Antibody variants against an LprI family protein

The target is a lysozyme inhibitor LprI family protein from Nostoc sp., possibly one domain of it: MTLVQKLNCNNAQTQAGINECTELFYQNADKKLNRVYQQLLPTLESYRKQKLIAAQVASIKFRDTNCEFERSRYEGGSIALTIYFGCLENSTKLRTQQLQEYLKADPEFDKNC

The starting antibody, heavy then light variable chain, each numbered sequentially from its first residue: VH: EVQLVESGGGLVQPGGSLRLSCAASGFTFDVYETHWVRQAPGKGLEWVAYIIPAVGETYYADSVKGRFTISADTSKNTAYLQMNSLRAEDTAVYYCARSNLFRYPGGFDYWGQGTLVTVSS VL: DIQMTQSPSSLSASVGDRVTITCRASQSSSAFLAWYQQKPGKAPKLLIYSTRQLQSGVPSRFSGSRSGTDFTLTISSLQPEDFATYYCQQRHLFTYTFGQGTKVEIK

Computed backbone of the complex, before any changes:
Amino acid sequence: MTLVQKLNCNNAQTQAGINECTELFYQNADKKLNRVYQQLLPTLESYRKQKLIAAQVASIKFRDTNCEFERSRYEGGSIALTIYFGCLENSTKLRTQQLQEYLKADPEFDKNC
Amino acid sequence: EVQLVESGGGLVQPGGSLRLSCAASGFTFDVYETHWVRQAPGKGLEWVAYIIPAVGETYYADSVKGRFTISADTSKNTAYLQMNSLRAEDTAVYYCARSNLFRYPGGFDYWGQGTLVTVSS
Amino acid sequence: DIQMTQSPSSLSASVGDRVTITCRASQSSSAFLAWYQQKPGKAPKLLIYSTRQLQSGVPSRFSGSRSGTDFTLTISSLQPEDFATYYCQQRHLFTYTFGQGTKVEIK
Repeated sequence: MTLVQKLNCNNAQTQAGINECTELFYQNADKKLNRVYQQLLPTLESYRKQKLIAAQVASIKFRDTNCEFERSRYEGGSIALTIYFGCLENSTKLRTQQLQEYLKADPEFDKNC
Repeated sequence: EVQLVESGGGLVQPGGSLRLSCAASGFTFDVYETHWVRQAPGKGLEWVAYIIPAVGETYYADSVKGRFTISADTSKNTAYLQMNSLRAEDTAVYYCARSNLFRYPGGFDYWGQGTLVTVSS
Repeated sequence: DIQMTQSPSSLSASVGDRVTITCRASQSSSAFLAWYQQKPGKAPKLLIYSTRQLQSGVPSRFSGSRSGTDFTLTISSLQPEDFATYYCQQRHLFTYTFGQGTKVEIK
């Protein structure tokens, strides 16, 4: 990522620029979710890993289908992408917060920790 | 050293069946999507199916629904594509590929070498 | 179903040229796109995922962008190893669709 074309998201004024910025915000949130999830997984015994994997798959499926529902209100319109990526970002941040809480305070982690 | 190795391709008559295997190594198989993608001779890529091995969820392209079944054996780090009621248009090189569930959408970052399936009388 | 239409289907170019390949989604619901390079007899190689994210190990002369339902792959200065066929791929919910491909040939 050494050749990054800069988009000024503090001053995006067109619908296309706003769409690109909200997509970028979602992508950054998703990268953080992945980091936290990968930190959490190795702390768990294998039977709990399986339950977390199942929960994460369900979370992604819900996020994707719910955000498609939300953007369907604006079908065909240029604002639909802003709604979609904003929904994805918000849902992703909420899930990340849940996983971070599991890291900090879960007494159910592998006793060999 | 992520590796995906397809096997099981061959010549089969129309209406026949064939099972392909995709042996995975070098990564945690359960937490990646495993995809089958095919390419008919001289043609483009066509997505076929995928599975999430950890939970057994499967998804199929319309062109193969009801005829193909994707499955996985997590103890062997292997995905399978059972192909039934084969037709001439199923003739292709079949690739398996992985996608990172947690770099969403992550693209297919590793592919096998492909295995050729020929459906011919 | 979302269909992806690539243009052009083929092009001829010289080393050093700026090359642009476009992939158009049939519906505005297409939000994400990946780009792949394929050389004869080889499996495809991921270049770009999530519309503009460069895959690890891919040279920075490759870039992705979008405007509405039009997605673009750009090679800023074509190199000898870039002569290949390029495919776009979109994901909508839990199904995937490839474009038909664009062959980039030596002029």

The structures here are modelled, and every effect on binding is a computed estimate of the interface, not a laboratory result.

The first variant carries heavy E57Q/F102V. In the incumbent, which is the starting antibody, heavy E57 in CDR-H2 forms a salt bridge with target K61, and heavy F102 in CDR-H3 lies against target Y37, Q56 and I60. The result is a large predicted loss, and the incumbent stays. Q57 now only grazes target V57, while V102 still reaches Y37, Q56 and I60 and adds N34. The likelier culprit is the lost salt bridge, since glutamine has no charge to offer K61, but the pair does not separate the two mutations.

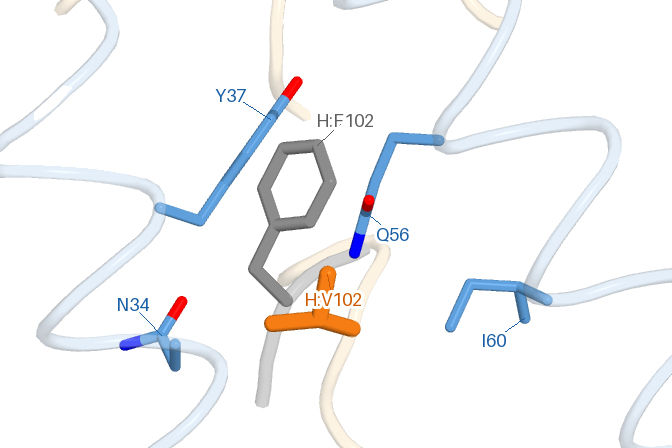
Heavy F102V, with the old side chain in gray, the new one in orange and target residues N34, Y37, Q56 and I60 in blue. Throughout, dashed lines are the polar contacts of just the one model drawn; a bond that most other predictions lack is treated as absent in the text.

Next comes heavy V55L/light Q53F. Heavy V55, in CDR-H2, sits against target A54 and V57. Light Q53, in CDR-L2, hydrogen bonds to target Q27 and K31. This variant takes a plain predicted loss and is dropped. L55 keeps both of its neighbors and adds I53, whereas F53 still covers Q27 and K31 but without the hydrogen bonds. A phenylalanine side chain cannot hydrogen bond to these polar residues, which probably contributes to the loss. Light F32 also loses its contact with target Y26.

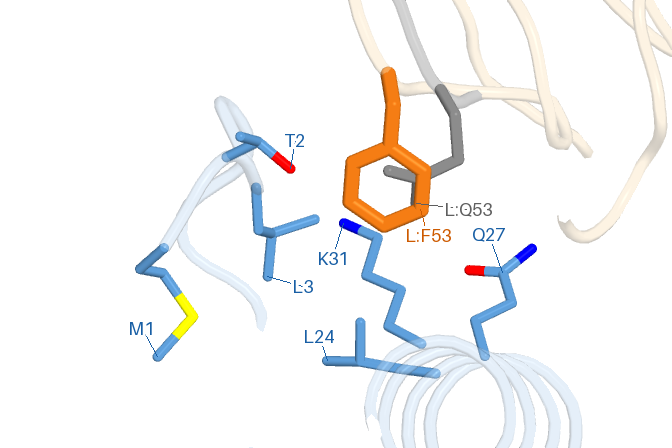
Light Q53F, with target residues M1, T2, L3, L24, Q27 and K31.

Two CDR-L1 mutations follow, light S28D/F32R. S28 only skims target R71, G76 and L81, while F32 is well buried against Y26, Y84, F85 and L88. The outcome is a plain predicted loss, so both original residues remain. D28 gains a backbone hydrogen bond to R71, but R32 has only loose contact where the phenylalanine was snug. A charged side chain seems a poor substitute for an aromatic one among Y26, Y84, F85 and L88.

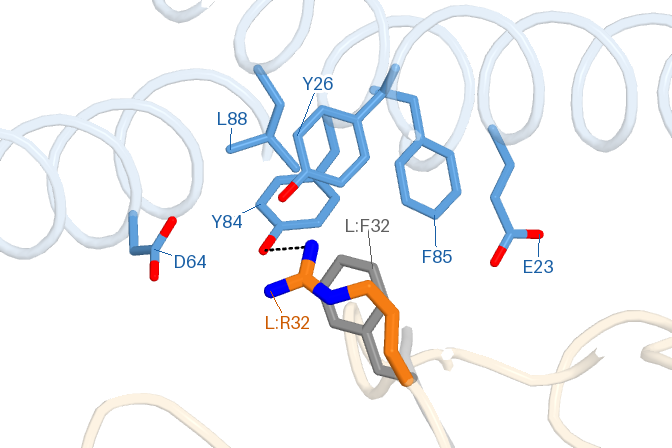
Light F32R, with target residues E23, Y26, D64, Y84, F85 and L88.

The light S30Y/R52P variant alters CDR-L1 and CDR-L2. S30 hardly meets target R71; R52 makes a salt bridge with target E23. Binding is predicted to be about level, and the incumbent is kept. Y30 now lies over R71, L81 and Y84, while P52 has little more than a brush with Q27 and the salt bridge is gone. The tyrosine's new contacts may offset that missing charge pair, though light S29 also gives up its backbone hydrogen bond to R71.

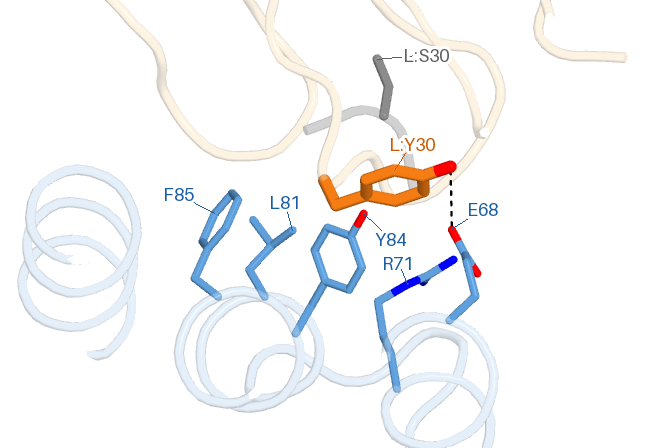
Light S30Y, with the old binder laid onto the new pose and target residues E68, R71, L81, Y84 and F85.

Heavy V31E/L101I is next. V31, in CDR-H1, rests on target I53, and L101, in CDR-H3, covers target V57 and I60. The variant shows a plain predicted gain and becomes the incumbent, so E31 and I101 are carried forward. The contacts do not readily explain this. E31 hardly touches target L41, I101 keeps V57 but not I60, and heavy A54 comes away from I53. One addition is a hydrogen bond from heavy D30 to target Q50, which may help. Neither mutation can be credited alone.

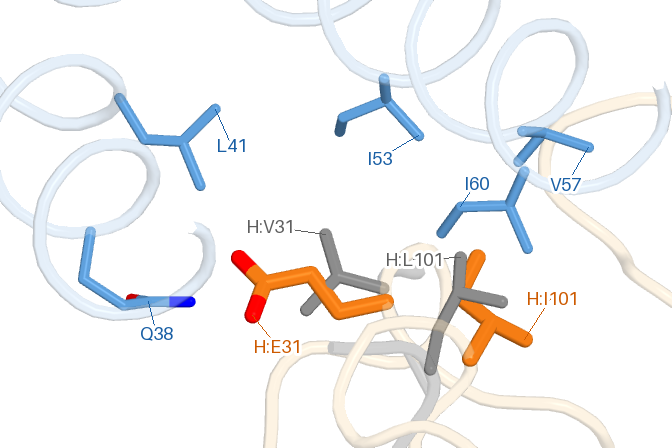
Heavy L101I and V31E, with target residues Q38, L41, I53, V57 and I60.

Heavy I101P/light L93F starts from that new incumbent. I101 sits on target V57, and light L93, in CDR-L3, lies against target D64, T65 and E68. A large predicted loss follows, and neither mutation is kept. P101 loses V57 and has only slight contact with I60; F93 holds on to T65 and E68 but not D64. Proline stiffens the backbone and is smaller than isoleucine, so it may disturb CDR-H3, although the phenylalanine could share the blame.

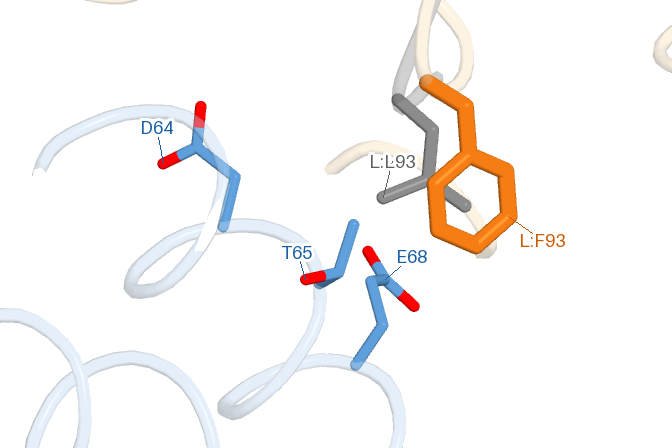
Light L93F, with target residues D64, T65 and E68.

In heavy E31N/light S29W, the first residue has only marginal contact with target L41, and the second, in CDR-L1, makes a backbone hydrogen bond to target R71. No real change is predicted, and the incumbent stays. N31 is as loosely placed as E31 was. W29 trades the backbone hydrogen bond for broad contact with R71, an exchange that may roughly balance. Light F32 also loses its contact with L88.

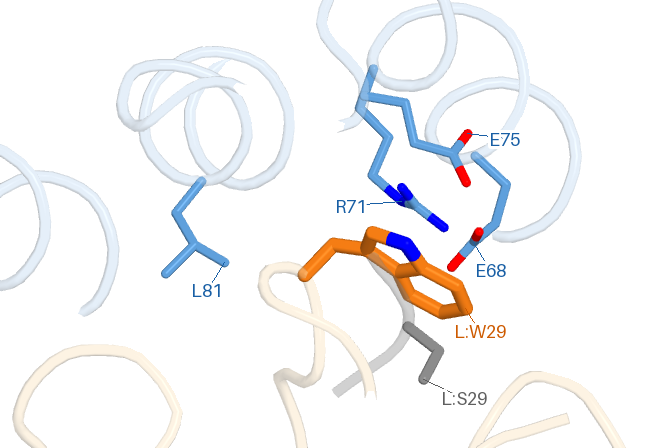
Light S29W, with the old binder laid onto the new pose and target residues E68, R71, E75 and L81.

Heavy F102V/Y104T changes two CDR-H3 residues. F102 lies against target Y37, I53, Q56 and I60, with a backbone hydrogen bond to N34. Y104 touches D64 and makes a backbone hydrogen bond to Y26. The prediction is a near tie, and the incumbent remains. V102 keeps only Y37 and Q56, and T104 has just faint contact with Y26 and D30. With so much contact gone, the tie is not explained by what the model shows, beyond heavy A54 returning to I53. It does suggest that F102V need not be costly, which points back toward E57Q in the first variant.

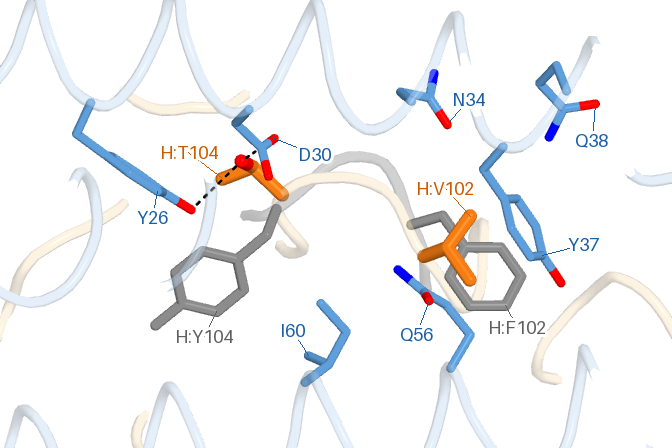
Heavy F102V and Y104T, with target residues Y26, D30, N34, Y37, Q38, Q56 and I60.

Heavy E57K/light L93F returns to two positions already seen. E57 still holds its salt bridge with target K61, and L93 still covers D64, T65 and E68. This brings a large predicted loss, and the variant is dropped. The model does not place the binder reliably, so no new contacts can be described. Putting lysine opposite K61 sets two positive charges against each other, a probable reason, but L93F is present in both of its variants with large losses and cannot be cleared.

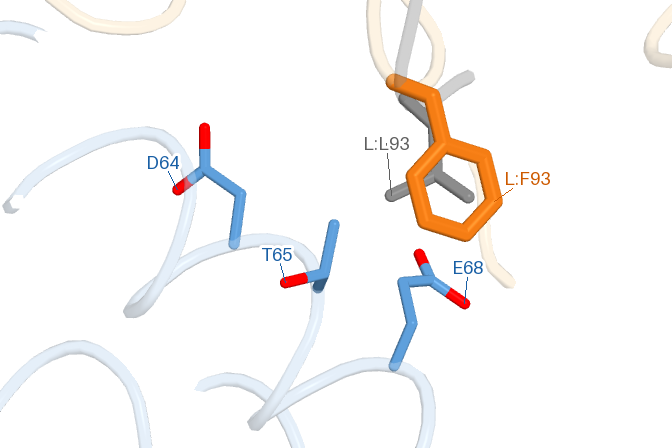
Light L93F, with target residues D64, T65 and E68.

Heavy A54M/light S29D pairs CDR-H2 with CDR-L1. A54 lightly meets target I53, and S29 makes its backbone hydrogen bond to target R71. Here there is a plain predicted loss, and the incumbent stands. That is surprising from the local contacts: M54 reaches Q50 and I53 and adds a backbone hydrogen bond to Q50, while D29 gains a salt bridge with R71. Elsewhere heavy D30 loses its hydrogen bond to Q50 and light F32 leaves L88, which may be part of the cost.

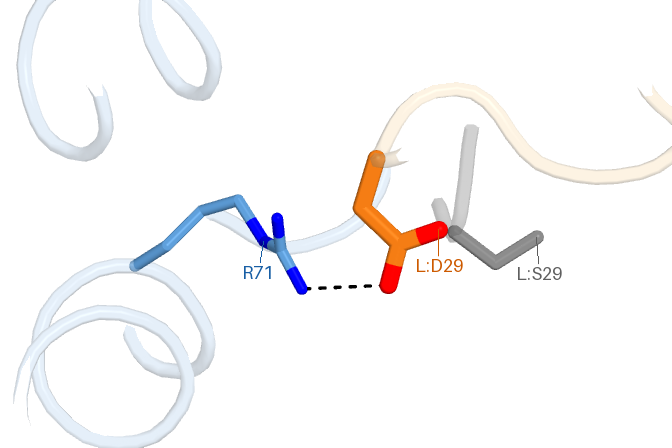
Light S29D, with target residue R71.

Heavy Y104V/light L93I tests smaller, aliphatic side chains in the two CDR3 loops. Y104 contacts target D64 and makes a backbone hydrogen bond to Y26; L93 lies on D64, T65 and E68. Predicted binding hardly moves, and the incumbent is retained. V104 is left with slight contact near D30, and I93 keeps only E68. Light F32 turns from Y26 and L88 toward D64, and heavy E31 gains I53, so new contacts may compensate for the old.

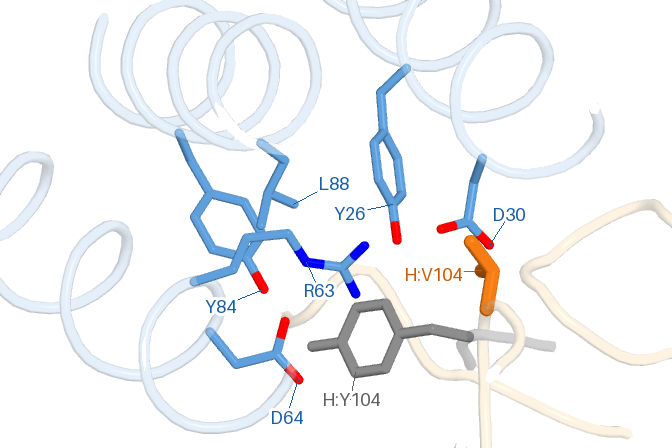
Heavy Y104V, with target residues Y26, D30, R63, D64, Y84 and L88.

Heavy E31L/R103D alters CDR-H1 and CDR-H3. E31 has little contact with target L41, and R103 has little with target N34. This variant earns a plain predicted gain and becomes the incumbent, with L31 and D103 carried forward. L31 now lies against L41 and I53, a good match of greasy side chains. D103 forms a salt bridge with R63, contacts and hydrogen bonds to Y26, and makes a backbone hydrogen bond to D30, despite sitting near the negative D64. Both mutations have plausible reasons to help, but their shares are not separated.

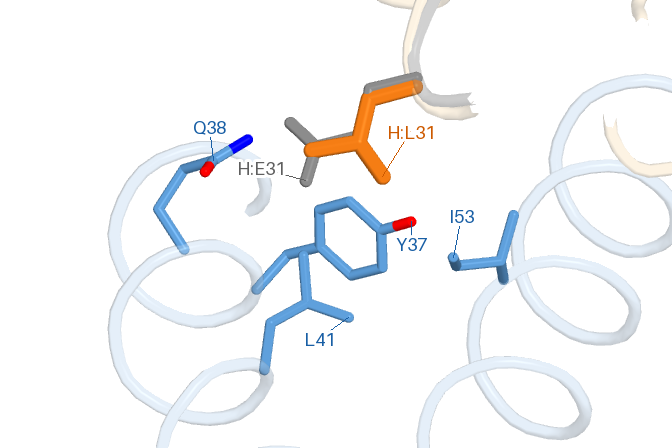
Heavy E31L, with target residues Y37, Q38, L41 and I53.

Heavy L31V/light F94W is built on this new incumbent. L31 covers target L41 and I53, and light F94, in CDR-L3, rests on K61 and T65. The pair suffers a large predicted loss, and L31 and F94 stay. V31, being shorter, keeps I53 but not L41, while W94 retains both of its neighbors. Those local changes look small for such a drop. CDR-H3 also shifts: I101 leaves I60, F102 leaves D30 and L33, and D103 comes near D30, where two negative charges would repel.

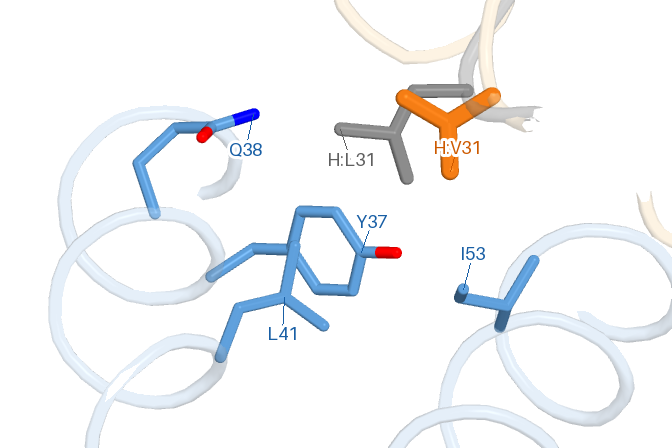
Heavy L31V, with target residues Y37, Q38, L41 and I53.

Light A31G/F32R returns to CDR-L1. A31 sits against target Y84 and F85, and F32 against Y26, Y84 and F85. A large predicted loss results, and the incumbent holds. G31 has no lasting contact with the target. R32 finds a salt bridge with D30 and a hydrogen bond to Y26, but lies near the positive R63. The whole binder settles differently, and heavy L31 loses both L41 and I53. The new charge pair apparently does not repay the lost nonpolar contact.

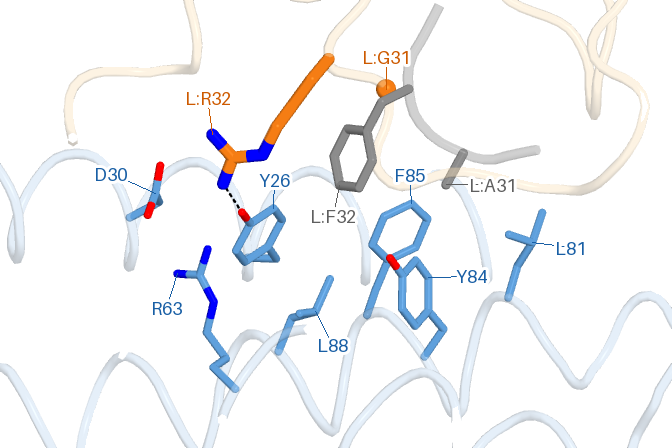
Light F32R and A31G, with target residues Y26, D30, R63, L81, Y84, F85 and L88.

Heavy F102V/Y104G revisits CDR-H3. In the incumbent, F102 lies among target D30, L33, N34, Y37 and I60. Y104 hydrogen bonds to E23, covers Q27 and K31, and makes a backbone hydrogen bond to D30. The change gives a large predicted loss, and both aromatic residues are kept. V102 holds N34, Y37 and Q56, but G104, with no side chain, makes no lasting contact. D103 also loses Y26 and nears D30. The glycine is a likely cause, since F102V was tolerated beside Y104T, though that was before D103 arrived.

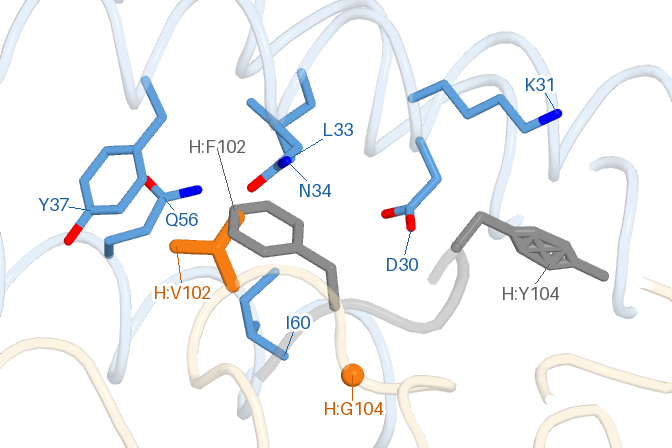
Heavy F102V and Y104G, with target residues D30, K31, L33, N34, Y37, Q56 and I60.

The best design is therefore the starting antibody with heavy V31L/L101I/R103D, a large predicted gain over the start: VH: EVQLVESGGGLVQPGGSLRLSCAASGFTFDLYETHWVRQAPGKGLEWVAYIIPAVGETYYADSVKGRFTISADTSKNTAYLQMNSLRAEDTAVYYCARSNIFDYPGGFDYWGQGTLVTVSS VL: DIQMTQSPSSLSASVGDRVTITCRASQSSSAFLAWYQQKPGKAPKLLIYSTRQLQSGVPSRFSGSRSGTDFTLTISSLQPEDFATYYCQQRHLFTYTFGQGTKVEIK

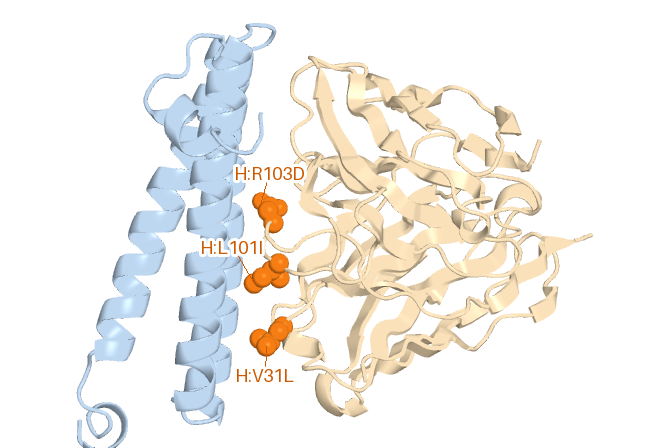
The whole final complex, with the target in pale blue, the binder in pale orange and the side chains that differ from the start as orange spheres.

Taken together, the predictions favor a binder that sets nonpolar heavy-chain residues against target L41, I53, V57 and I60. Heavy 31 does best as leucine here, and heavy 101 as isoleucine; proline at 101 appears only in a large loss. Yet E31 also came in with a gain, so a greasy residue at 31 is helpful rather than essential. At heavy 54 and 55 the small A54 and V55 are the safer choice, as larger replacements appear only in losing pairs.

Charge matters at two places. Heavy E57 should stay acidic to meet target K61: both replacements came with large predicted losses, though never alone. Heavy D103 suits target R63 and Y26, and with it in place, tyrosine at 104 looks worth keeping, even though threonine and valine were tolerated there earlier.

On the light chain, position 32 wants an aromatic side chain against target Y26, Y84 and F85; arginine lost ground in both of its pairs. Position 93 accepts leucine or isoleucine, while phenylalanine appears only in large losses. Q53 and F94 are best left alone, on the thinner evidence of one losing pair each. Positions 29, 30 and 52 look more forgiving, since S29W, S30Y and R52P each appear in a variant that holds level, but S29D does not share that record. Because every variant joined two mutations, these preferences remain tentative.